The target is a (2Fe-2S) ferredoxin domain-containing protein from Cryosericum.

Target sequence: MKSLYICMGSACHLKSAQSILDVFRRKIQEHQLEDVVELKGSFCLGMCAEAVPVKVNDTIVHGITVENASEMFDREVMPLIRGA

Starting nanobody, numbered sequentially along the chain: QVQLQESGGGLVQAGGSLRLSCAASGNGVRISDMGWYRQAPGKERELVAGIDSGLRPIYADSVKGRFTISRDNAKNTVYLQMNSLKPEDTAVYYCAVIVTYIEEPGSVEKYWGQGTQVTVSS

Co-folded model of the target and the binder:
């Protein structure tokens, strides 16, 4: 079981983080990953940028926005969930 | 359905110390991260310090070396020891927690306390 963290530390981007979380929740359901990955939130500093940091276990993925969240899940996050 | 009980705020002279506490409770939740935010008048709320369930802390640069965050996982209580207080630390301090609901995997939510005033006089 891997952990997928969405950074929720900055109040100025809270709405963006929640939207990305909702996209990722749907992607996890669509790919039937509920037994492979646990979706979580975390505090982190520096989230007052357009992109929201995301982490799979110890690996950080940068550049995720509300607009690209679905594509970034498929391209950048999914390989970390399924790979070694 | 998370209850946050904050305590420890008040008025203190510059150079003084205060210790904030926040106990979290709720049925059917797992608390992943706990932390403290602050908001001064006319400013945006900012993360001051956070701590995960593995007790790994993070700090804003403005408070490093002066503030210490700690957490008692058995009591779901987070603490903020504030030393060497400065007038610019004056703000309402908010406890915050990130939870998941045990019966609803992926139901990540952030809860806020009501806030406690910290006033540092010069």
């Amino acid at each position: 079981m891997k952990s997928l963290y969405i950074c929720m530390g900055s109040a100025c981007h809270l709405k963006s983080a929640q939207s990305i979380l909702d996209v990722f929740r749907r992607k996890i359901q669509e790919h039937q990953l509920e037994d492979v990955v646990e979706l979580k939130g975390s505090f982190c500093l520096g989230m007052c940028a357009e992109a929201v940091p995301v982490k799979v276990n110890d690996t950080i993925v940068h550049g995720i926005t509300v607009e690209n969240a679905s594509e970034m899940f498929d391209r950048e996050v999914m390989p970390l969930i399924r790979g070694a | 359905q998370v209850q946050l009980q904050e305590s420890g705020g008040g008025l203190v002279q510059a150079g003084g110390s205060l210790r904030l506490s926040c106990a979290a409770s709720g049925n059917g939740v797992r608390i992943s991260d706990m932390g403290w935010y602050r908001q001064a008048p006319g400013k945006e709320r900012e993360l001051v310090a956070g701590i995960d369930s593995g007790l790994r802390p993070i700090y804003a640069d403005s408070v490093k070396g002066r503030f210490t965050i700690s957490r008692d996982n058995a009591k779901n209580t987070v603490y903020l020891q504030m030393n060497s207080l400065k007038p610019e630390d004056t703000a309402v301090y908010y406890c915050a927690v990130i939870v998941t609901y045990i019966e609803e995997p992926g139901s990540v939510e952030k809860y806020w306390g009501q806030g406690t005033q910290v006033t540092v006089s010069s």

Every structure and binding effect described here comes from computation, not measurement.

## Mutant 1: position 59

Tyr59→Phe, in the nanobody's CDR2, leaves computed binding essentially unchanged. Tyrosine only grazes the target's Leu45, and phenylalanine does the same, so the hydroxyl appears to add little. The starting design remains the reference.

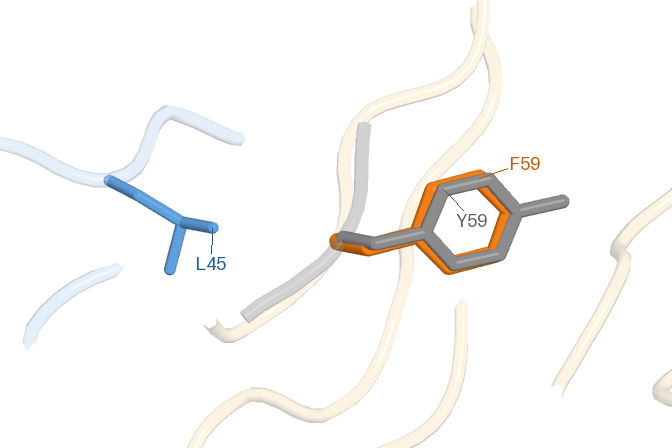
Tyr59→Phe beside target Leu45, with the old side chain gray, the new one orange and target residues blue, as in all close-ups. Only one of the repeated predictions is pictured each time, with dashes for its possible hydrogen bonds; some don't hold up in repeat predictions, and the text doesn't count them.

## Mutant 2: position 59

With Tyr59→Ala, the modelled interaction again holds level. Alanine keeps the same marginal contact with target Leu45, which suggests that the whole ring is dispensable for this interface. The reference keeps its tyrosine.

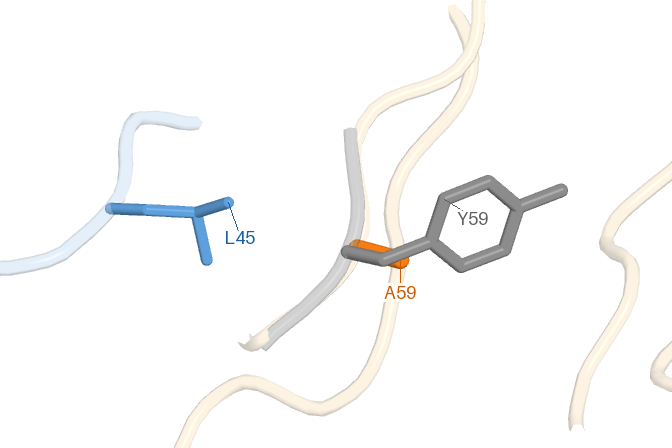
Tyr59→Ala next to target Leu45.

## Mutant 3: position 100

Thr100→Pro, in CDR3, is strongly disfavored by the calculation. The threonine only brushes Glu38 and Leu39 on a target strand, yet the mutant cannot be placed reliably on the target. Such light contacts do not explain the loss. Proline removes a backbone NH and restricts the chain, so it may distort CDR3. Thr100 stays.

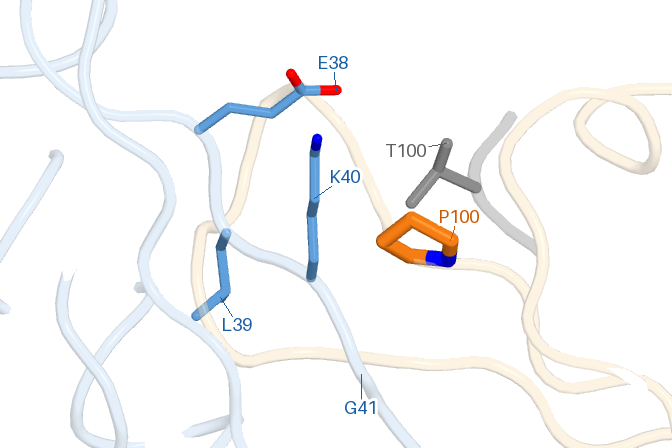
Thr100→Pro overlaid on the reference pose, with target Glu38, Leu39, Lys40 and Gly41.

## Mutant 4: position 105

Pro105→Trp, further along CDR3, makes the modelled interaction stronger. Proline has no lasting contact with the target. Tryptophan lies against Arg25, Ile28 and Gln29 on a target helix, reaches Glu34 and Leu39, and hydrogen-bonds to the backbone of Glu34 and Val37.

A broad ring suits this patch, since it can cover both hydrophobic side chains and the aliphatic stems of polar ones. The added surface probably explains the gain, and this mutant becomes the reference.

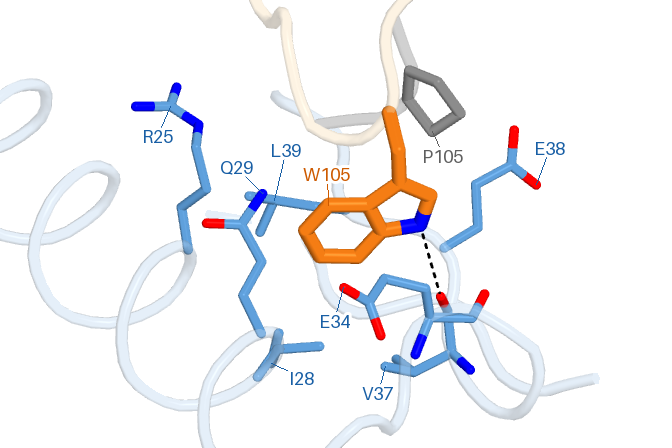
Pro105→Trp among target Arg25, Ile28, Gln29, Glu34, Val37 and Leu39.

## Mutant 5: position 107

Computed binding goes up with Ser107→Arg in CDR3. Serine makes no persistent contact, and arginine only skims the target's Arg25, which carries the same charge. Nearby, the backbone hydrogen bond to Arg25 passes from the nanobody's Gly106 to Trp105. Trp105 loses its bond to the target's Val37 backbone, and nanobody Val108 leaves target Met8.

The loop seems to settle differently, but these contacts do not account for the improvement. Arg107 joins Trp105 in the reference.

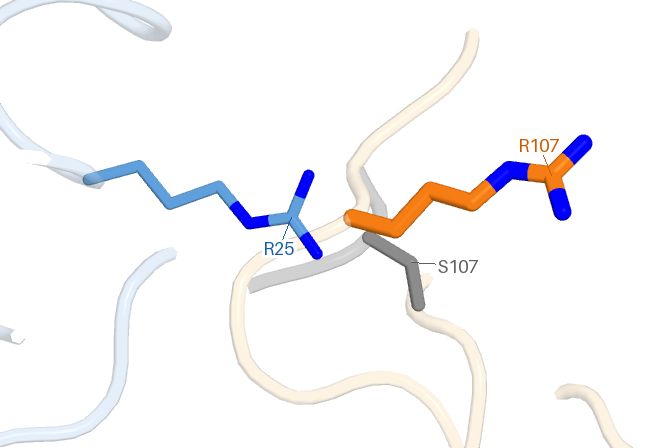
Ser107→Arg near target Arg25.

## Mutant 6: positions 32, 50, 98 and 110

Ser32→Gln in CDR1, Gly50→Trp in CDR2, and Ile98→Lys and Lys110→Val in CDR3 together underperform badly in silico. No dependable pose emerges. In the reference, Ser32 and Gly50 lightly touch target Gly41 and Phe43, respectively. Ile98 rests on target Met8, Gly41, Ser42 and Phe43, while Lys110 hydrogen-bonds to the Met8 backbone and leans on target Leu14.

Burying a charge in place of Ile98 could be costly, as could forcing tryptophan in beside Phe43. No single mutation can be blamed, and all are dropped.

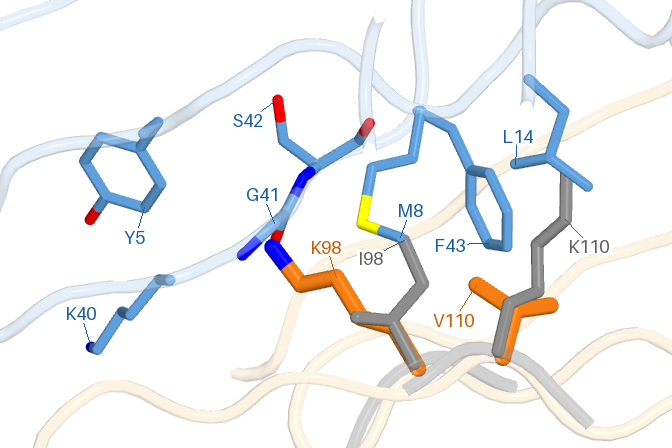
Ile98→Lys and Lys110→Val superimposed on the reference pose, with target Met8, Leu14 and Lys40 through Phe43.

## Mutant 7: position 54

The calculation is indifferent to Gly54→Tyr in CDR2. Neither residue engages the target consistently, so the ring apparently has nothing to cover. Elsewhere, the nanobody's Thr100 meets target Lys40 and its Val108 returns to target Met8, without a net benefit. The reference is unchanged.

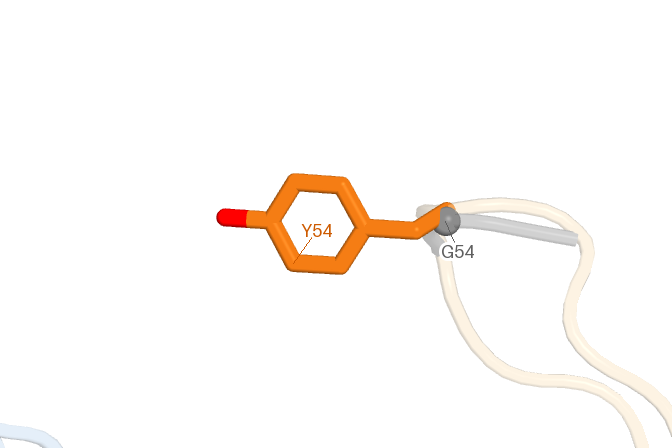
Gly54→Tyr, with no target residue near enough to draw.

## Mutant 8: position 33

Asp33→Pro, in CDR1, sends computed binding sharply down. Aspartate sits against the target's Phe43 and hydrogen-bonds to its backbone, whereas the proline mutant has no trustworthy placement. Proline's side chain cannot make that bond, which may matter with the neighboring residues as they stand. The mutation is not adopted here.

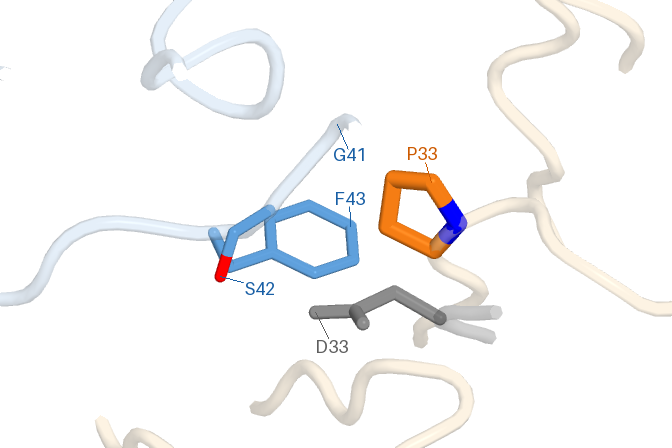
Asp33→Pro beside target Gly41, Ser42 and Phe43.

## Mutant 9: position 35

The modelled interaction gets weaker with Gly35→Met in CDR1. Glycine makes only glancing contact with target Phe43. Methionine presses directly against the ring, but the nanobody's Tyr37, Leu47 and Ile98 all lose their hold on it.

The likely reading is that glycine leaves room for Phe43, and a side chain here displaces the ring from its other partners. Gly35 is retained.

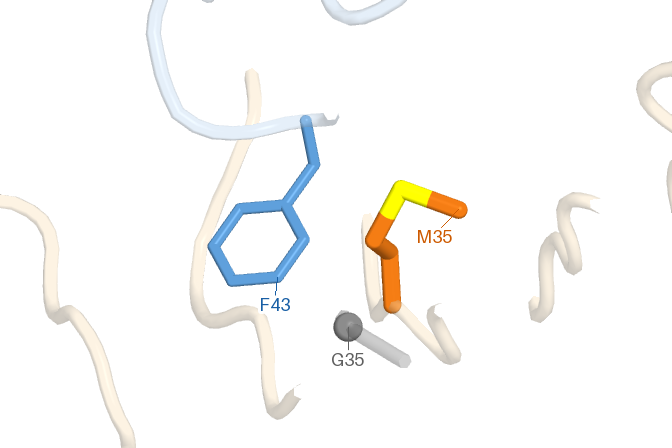
Gly35→Met against target Phe43.

## Mutant 10: positions 32, 33, 103 and 110

Combining Ser32→Asp and Asp33→Pro in CDR1 with Glu103→Ala and Lys110→Met in CDR3 outperforms the reference in silico. Position 32 loses its faint contact with target Gly41, and position 103 stays clear of the target. Pro33 still lies against Phe43, though without the hydrogen bond. Met110 trades lysine's bond to the target's Met8 backbone and its Leu14 contact for packing with Met8, Gly9 and Phe43. Meanwhile, nanobody Ile58 draws back from target Phe43 and Cys44, and Val108 from target Leu39.

A flexible, nonpolar methionine plausibly suits the surface around Met8 and Phe43, but its contribution is not isolated. Asp33→Pro is very damaging alone and accepted in this company, so its effect depends on context, for reasons the contacts leave unclear. All four mutations enter the reference.

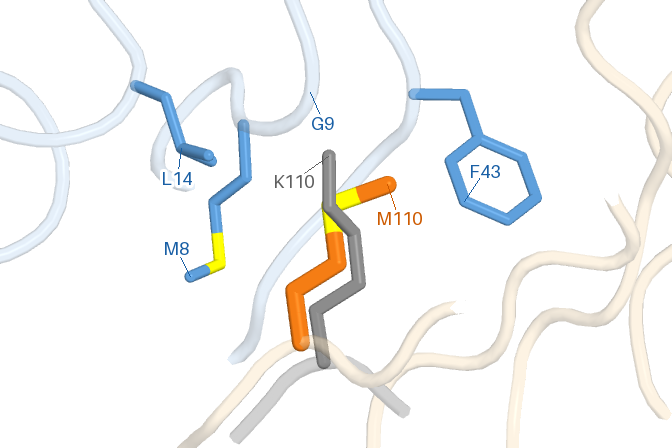
Lys110→Met with target Met8, Gly9, Leu14 and Phe43.

## Mutant 11: positions 35, 96, 105 and 107

Gly35→Trp in CDR1, together with Ala96→Ile, Trp105→Glu and Arg107→Tyr in CDR3, is heavily disfavored by the calculation. The complex has no reliable arrangement. Gly35 and Ala96 both border target Phe43, so enlarging them may crowd it. Glutamate also removes the ring that covers target Arg25, Ile28 and Leu39, while tyrosine replaces an arginine that only skims Arg25. These effects cannot be separated, and the reference stands.

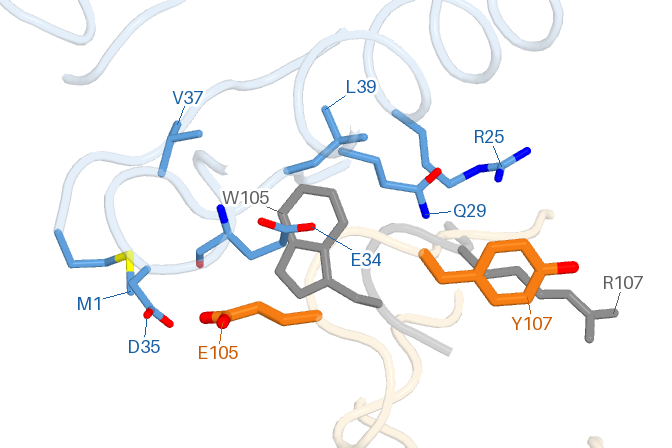
Trp105→Glu and Arg107→Tyr near target Arg25, Gln29, Glu34, Val37 and Leu39.

## Mutant 12: position 33

Pro33→Leu makes no appreciable difference to computed binding. Leucine keeps the contact with target Phe43 and extends to Ser42. The nanobody's Glu44, Leu47 and Trp112 pick up target Cys48, Cys44 and Leu14, respectively, while its Ala96 loses Phe43.

In this background, either nonpolar residue seems adequate, and proline's rigidity does not look essential. The reference keeps Pro33.

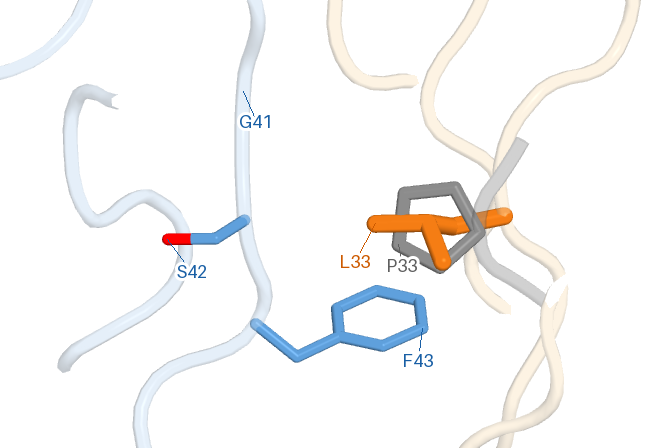
Pro33→Leu alongside target Gly41, Ser42 and Phe43.

## Mutant 13: position 35

With Gly35→Arg, the modelled interaction becomes far weaker. Where glycine just touches target Phe43, arginine would introduce both bulk and charge, and no credible pose results. Methionine and the tryptophan-containing combination also fare poorly, consistent with this position needing to leave space for the target's ring. Glycine stays.

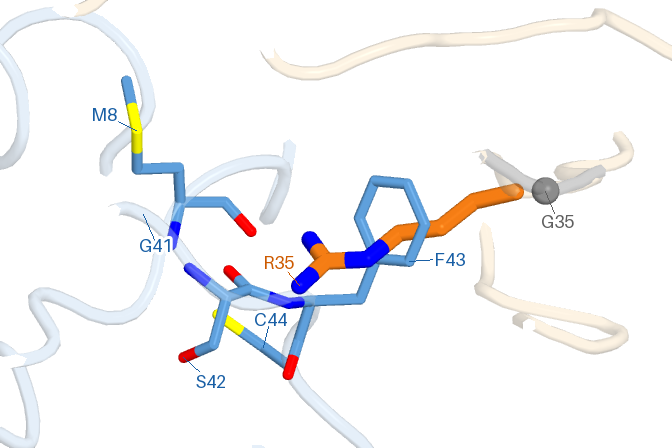
Gly35→Arg laid over the reference pose, with target Met8 and Gly41 through Cys44.

## Mutant 14: positions 30, 104, 106 and 107

Computed binding falls steeply when Arg30→Met in CDR1 is combined with Glu104→Thr, Gly106→Ser and Arg107→Asp in CDR3. The original residues make only light contacts with the target: Arg30 with Glu38, Glu104 and Arg107 with Arg25, and Gly106 with Leu21, Arg25 and Leu39. None of the replacements holds a contact. Nanobody Pro33 gains target Ser42, but the backbone hydrogen bonds from Trp105 to target Arg25 and from Val108 to target Gln18 disappear.

CDR3 may sit less well along the helix, although the responsible mutation is unknown. The set is discarded.

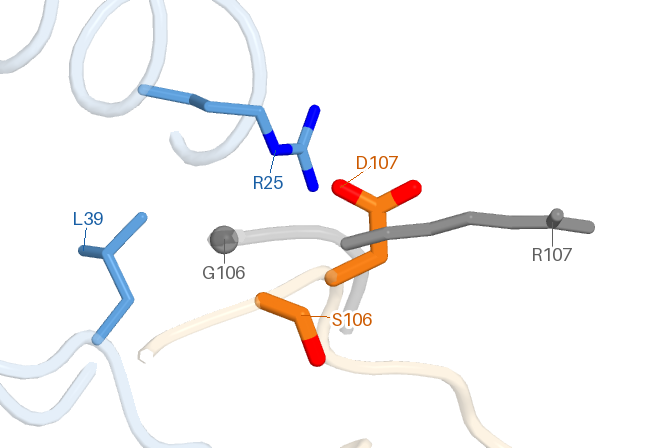
Gly106→Ser and Arg107→Asp near target Arg25 and Leu39.

## Mutant 15: position 104

Glu104→Phe performs on a par with the reference in silico. Glutamate grazes target Arg25, and phenylalanine finds no regular partner. The backbone bonds from Trp105 to target Arg25 and from Val108 to target Gln18 vanish here too, so their loss alone is unlikely to explain the previous mutant. Glu104 remains.

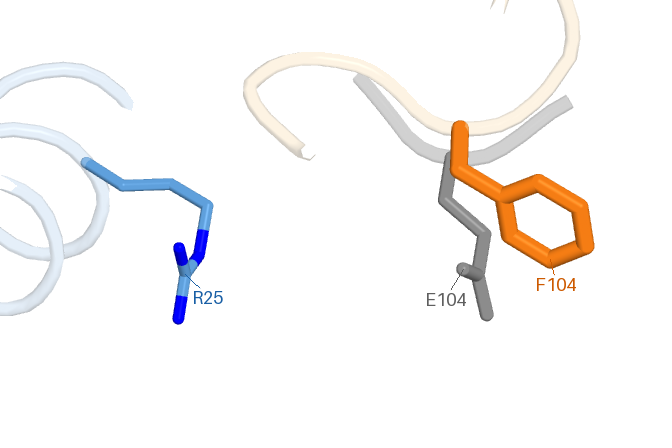
Glu104→Phe near target Arg25.

## Mutant 16: position 105

After Trp105→Tyr, the modelled interaction is about as strong as before. Tyrosine still covers target Arg25, Ile28, Glu34 and Leu39. It gives up Gln29 but hydrogen-bonds to the Val37 backbone, and the backbone bond to Arg25 moves back to nanobody Gly106.

The patch appears to accept either large aromatic residue with a hydrogen-bond donor. Tryptophan stays in the reference.

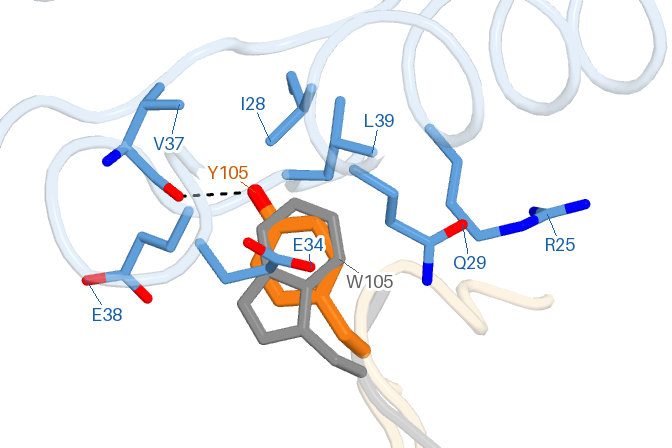
Trp105→Tyr among target Arg25, Ile28, Gln29, Glu34, Val37 and Leu39.

## Mutant 17: position 106

Gly106→Thr underperforms by a wide margin in silico. Glycine sits lightly against target Leu21, Arg25 and Leu39. Threonine engages Arg25 more closely, through packing and hydrogen bonds from both backbone and side chain. However, the neighboring Trp105 loses its packing with Arg25 and Gln29, along with its backbone bond to Arg25.

Glycine's small size or backbone freedom probably lets the aromatic residue seat properly. That would also fit the poor result of the combination containing Ser106. Gly106 is kept.

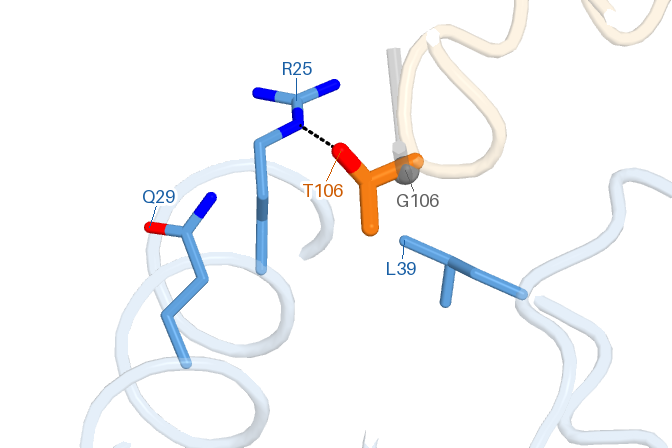
Gly106→Thr with target Arg25, Gln29 and Leu39.

## Mutant 18: position 58

Ile58→Val, in CDR2, leaves computed binding much as it is. In the reference, isoleucine only brushes target Phe43 and Leu45, and the shorter valine brushes Leu45 alone. The missing methyl group seems to matter little at this edge, and the reference keeps Ile58.

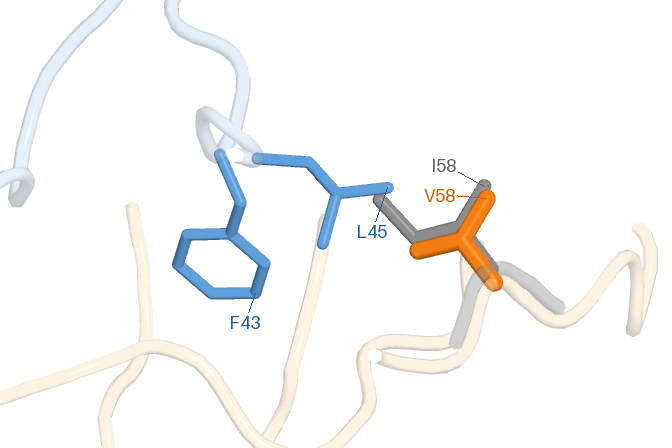
Ile58→Val beside target Phe43 and Leu45.

## The resulting design

The best design overall carries Ser32→Asp, Asp33→Pro, Glu103→Ala, Pro105→Trp, Ser107→Arg and Lys110→Met. Its computed binding is far stronger than that of the starting nanobody, and its interface is predicted with confidence.

Final sequence: QVQLQESGGGLVQAGGSLRLSCAASGNGVRIDPMGWYRQAPGKERELVAGIDSGLRPIYADSVKGRFTISRDNAKNTVYLQMNSLKPEDTAVYYCAVIVTYIAEWGRVEMYWGQGTQVTVSS

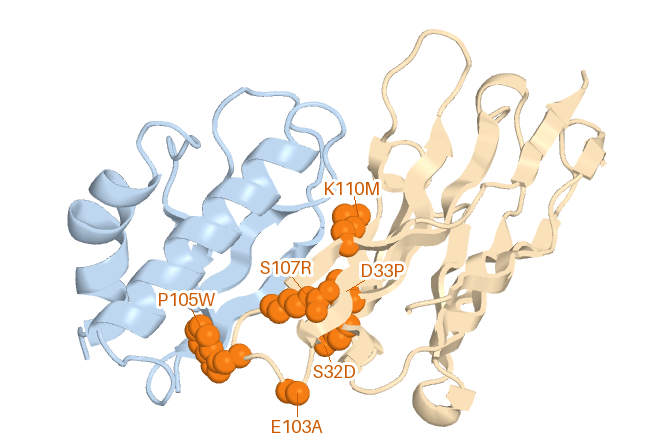
The final complex, with the target pale blue, the nanobody pale orange and the side chains that differ from the start shown as orange spheres.

## What the predictions favor

The predictions favor a largely nonpolar cradle for the target's Phe43, formed by the nanobody's Pro33, Tyr37, Leu47, Ala96, Ile98 and Met110. Ile98 and Met110 also cover target Met8, while Tyr37, Met110 and Trp112 meet target Gly9. Position 35 does best as glycine, apparently because it leaves room for the ring. Position 33 accepts proline or leucine in the final background, although proline is strongly disfavored when introduced without its companion mutations.

The other favored anchor is tryptophan or tyrosine at nanobody position 105, spread over target Arg25, Ile28, Glu34 and Leu39. It is supported by glycine at 106, with Val108 lying against target Leu21 and Lys40. Arginine is preferred to serine at 107, though no direct contact explains why.

The calculations argue against proline at 100, bulky residues at 35 and threonine at 106. The last two show that a new contact can come at a greater cost to its neighbors. Charges at 98 and 105 are suspect, but appear only in combinations. The substitutions tried singly at 54, 58, 59 and 104 change little, so predicted binding seems to rest mainly on enclosing Phe43 and keeping the CDR3 aromatic residue seated against the target helix.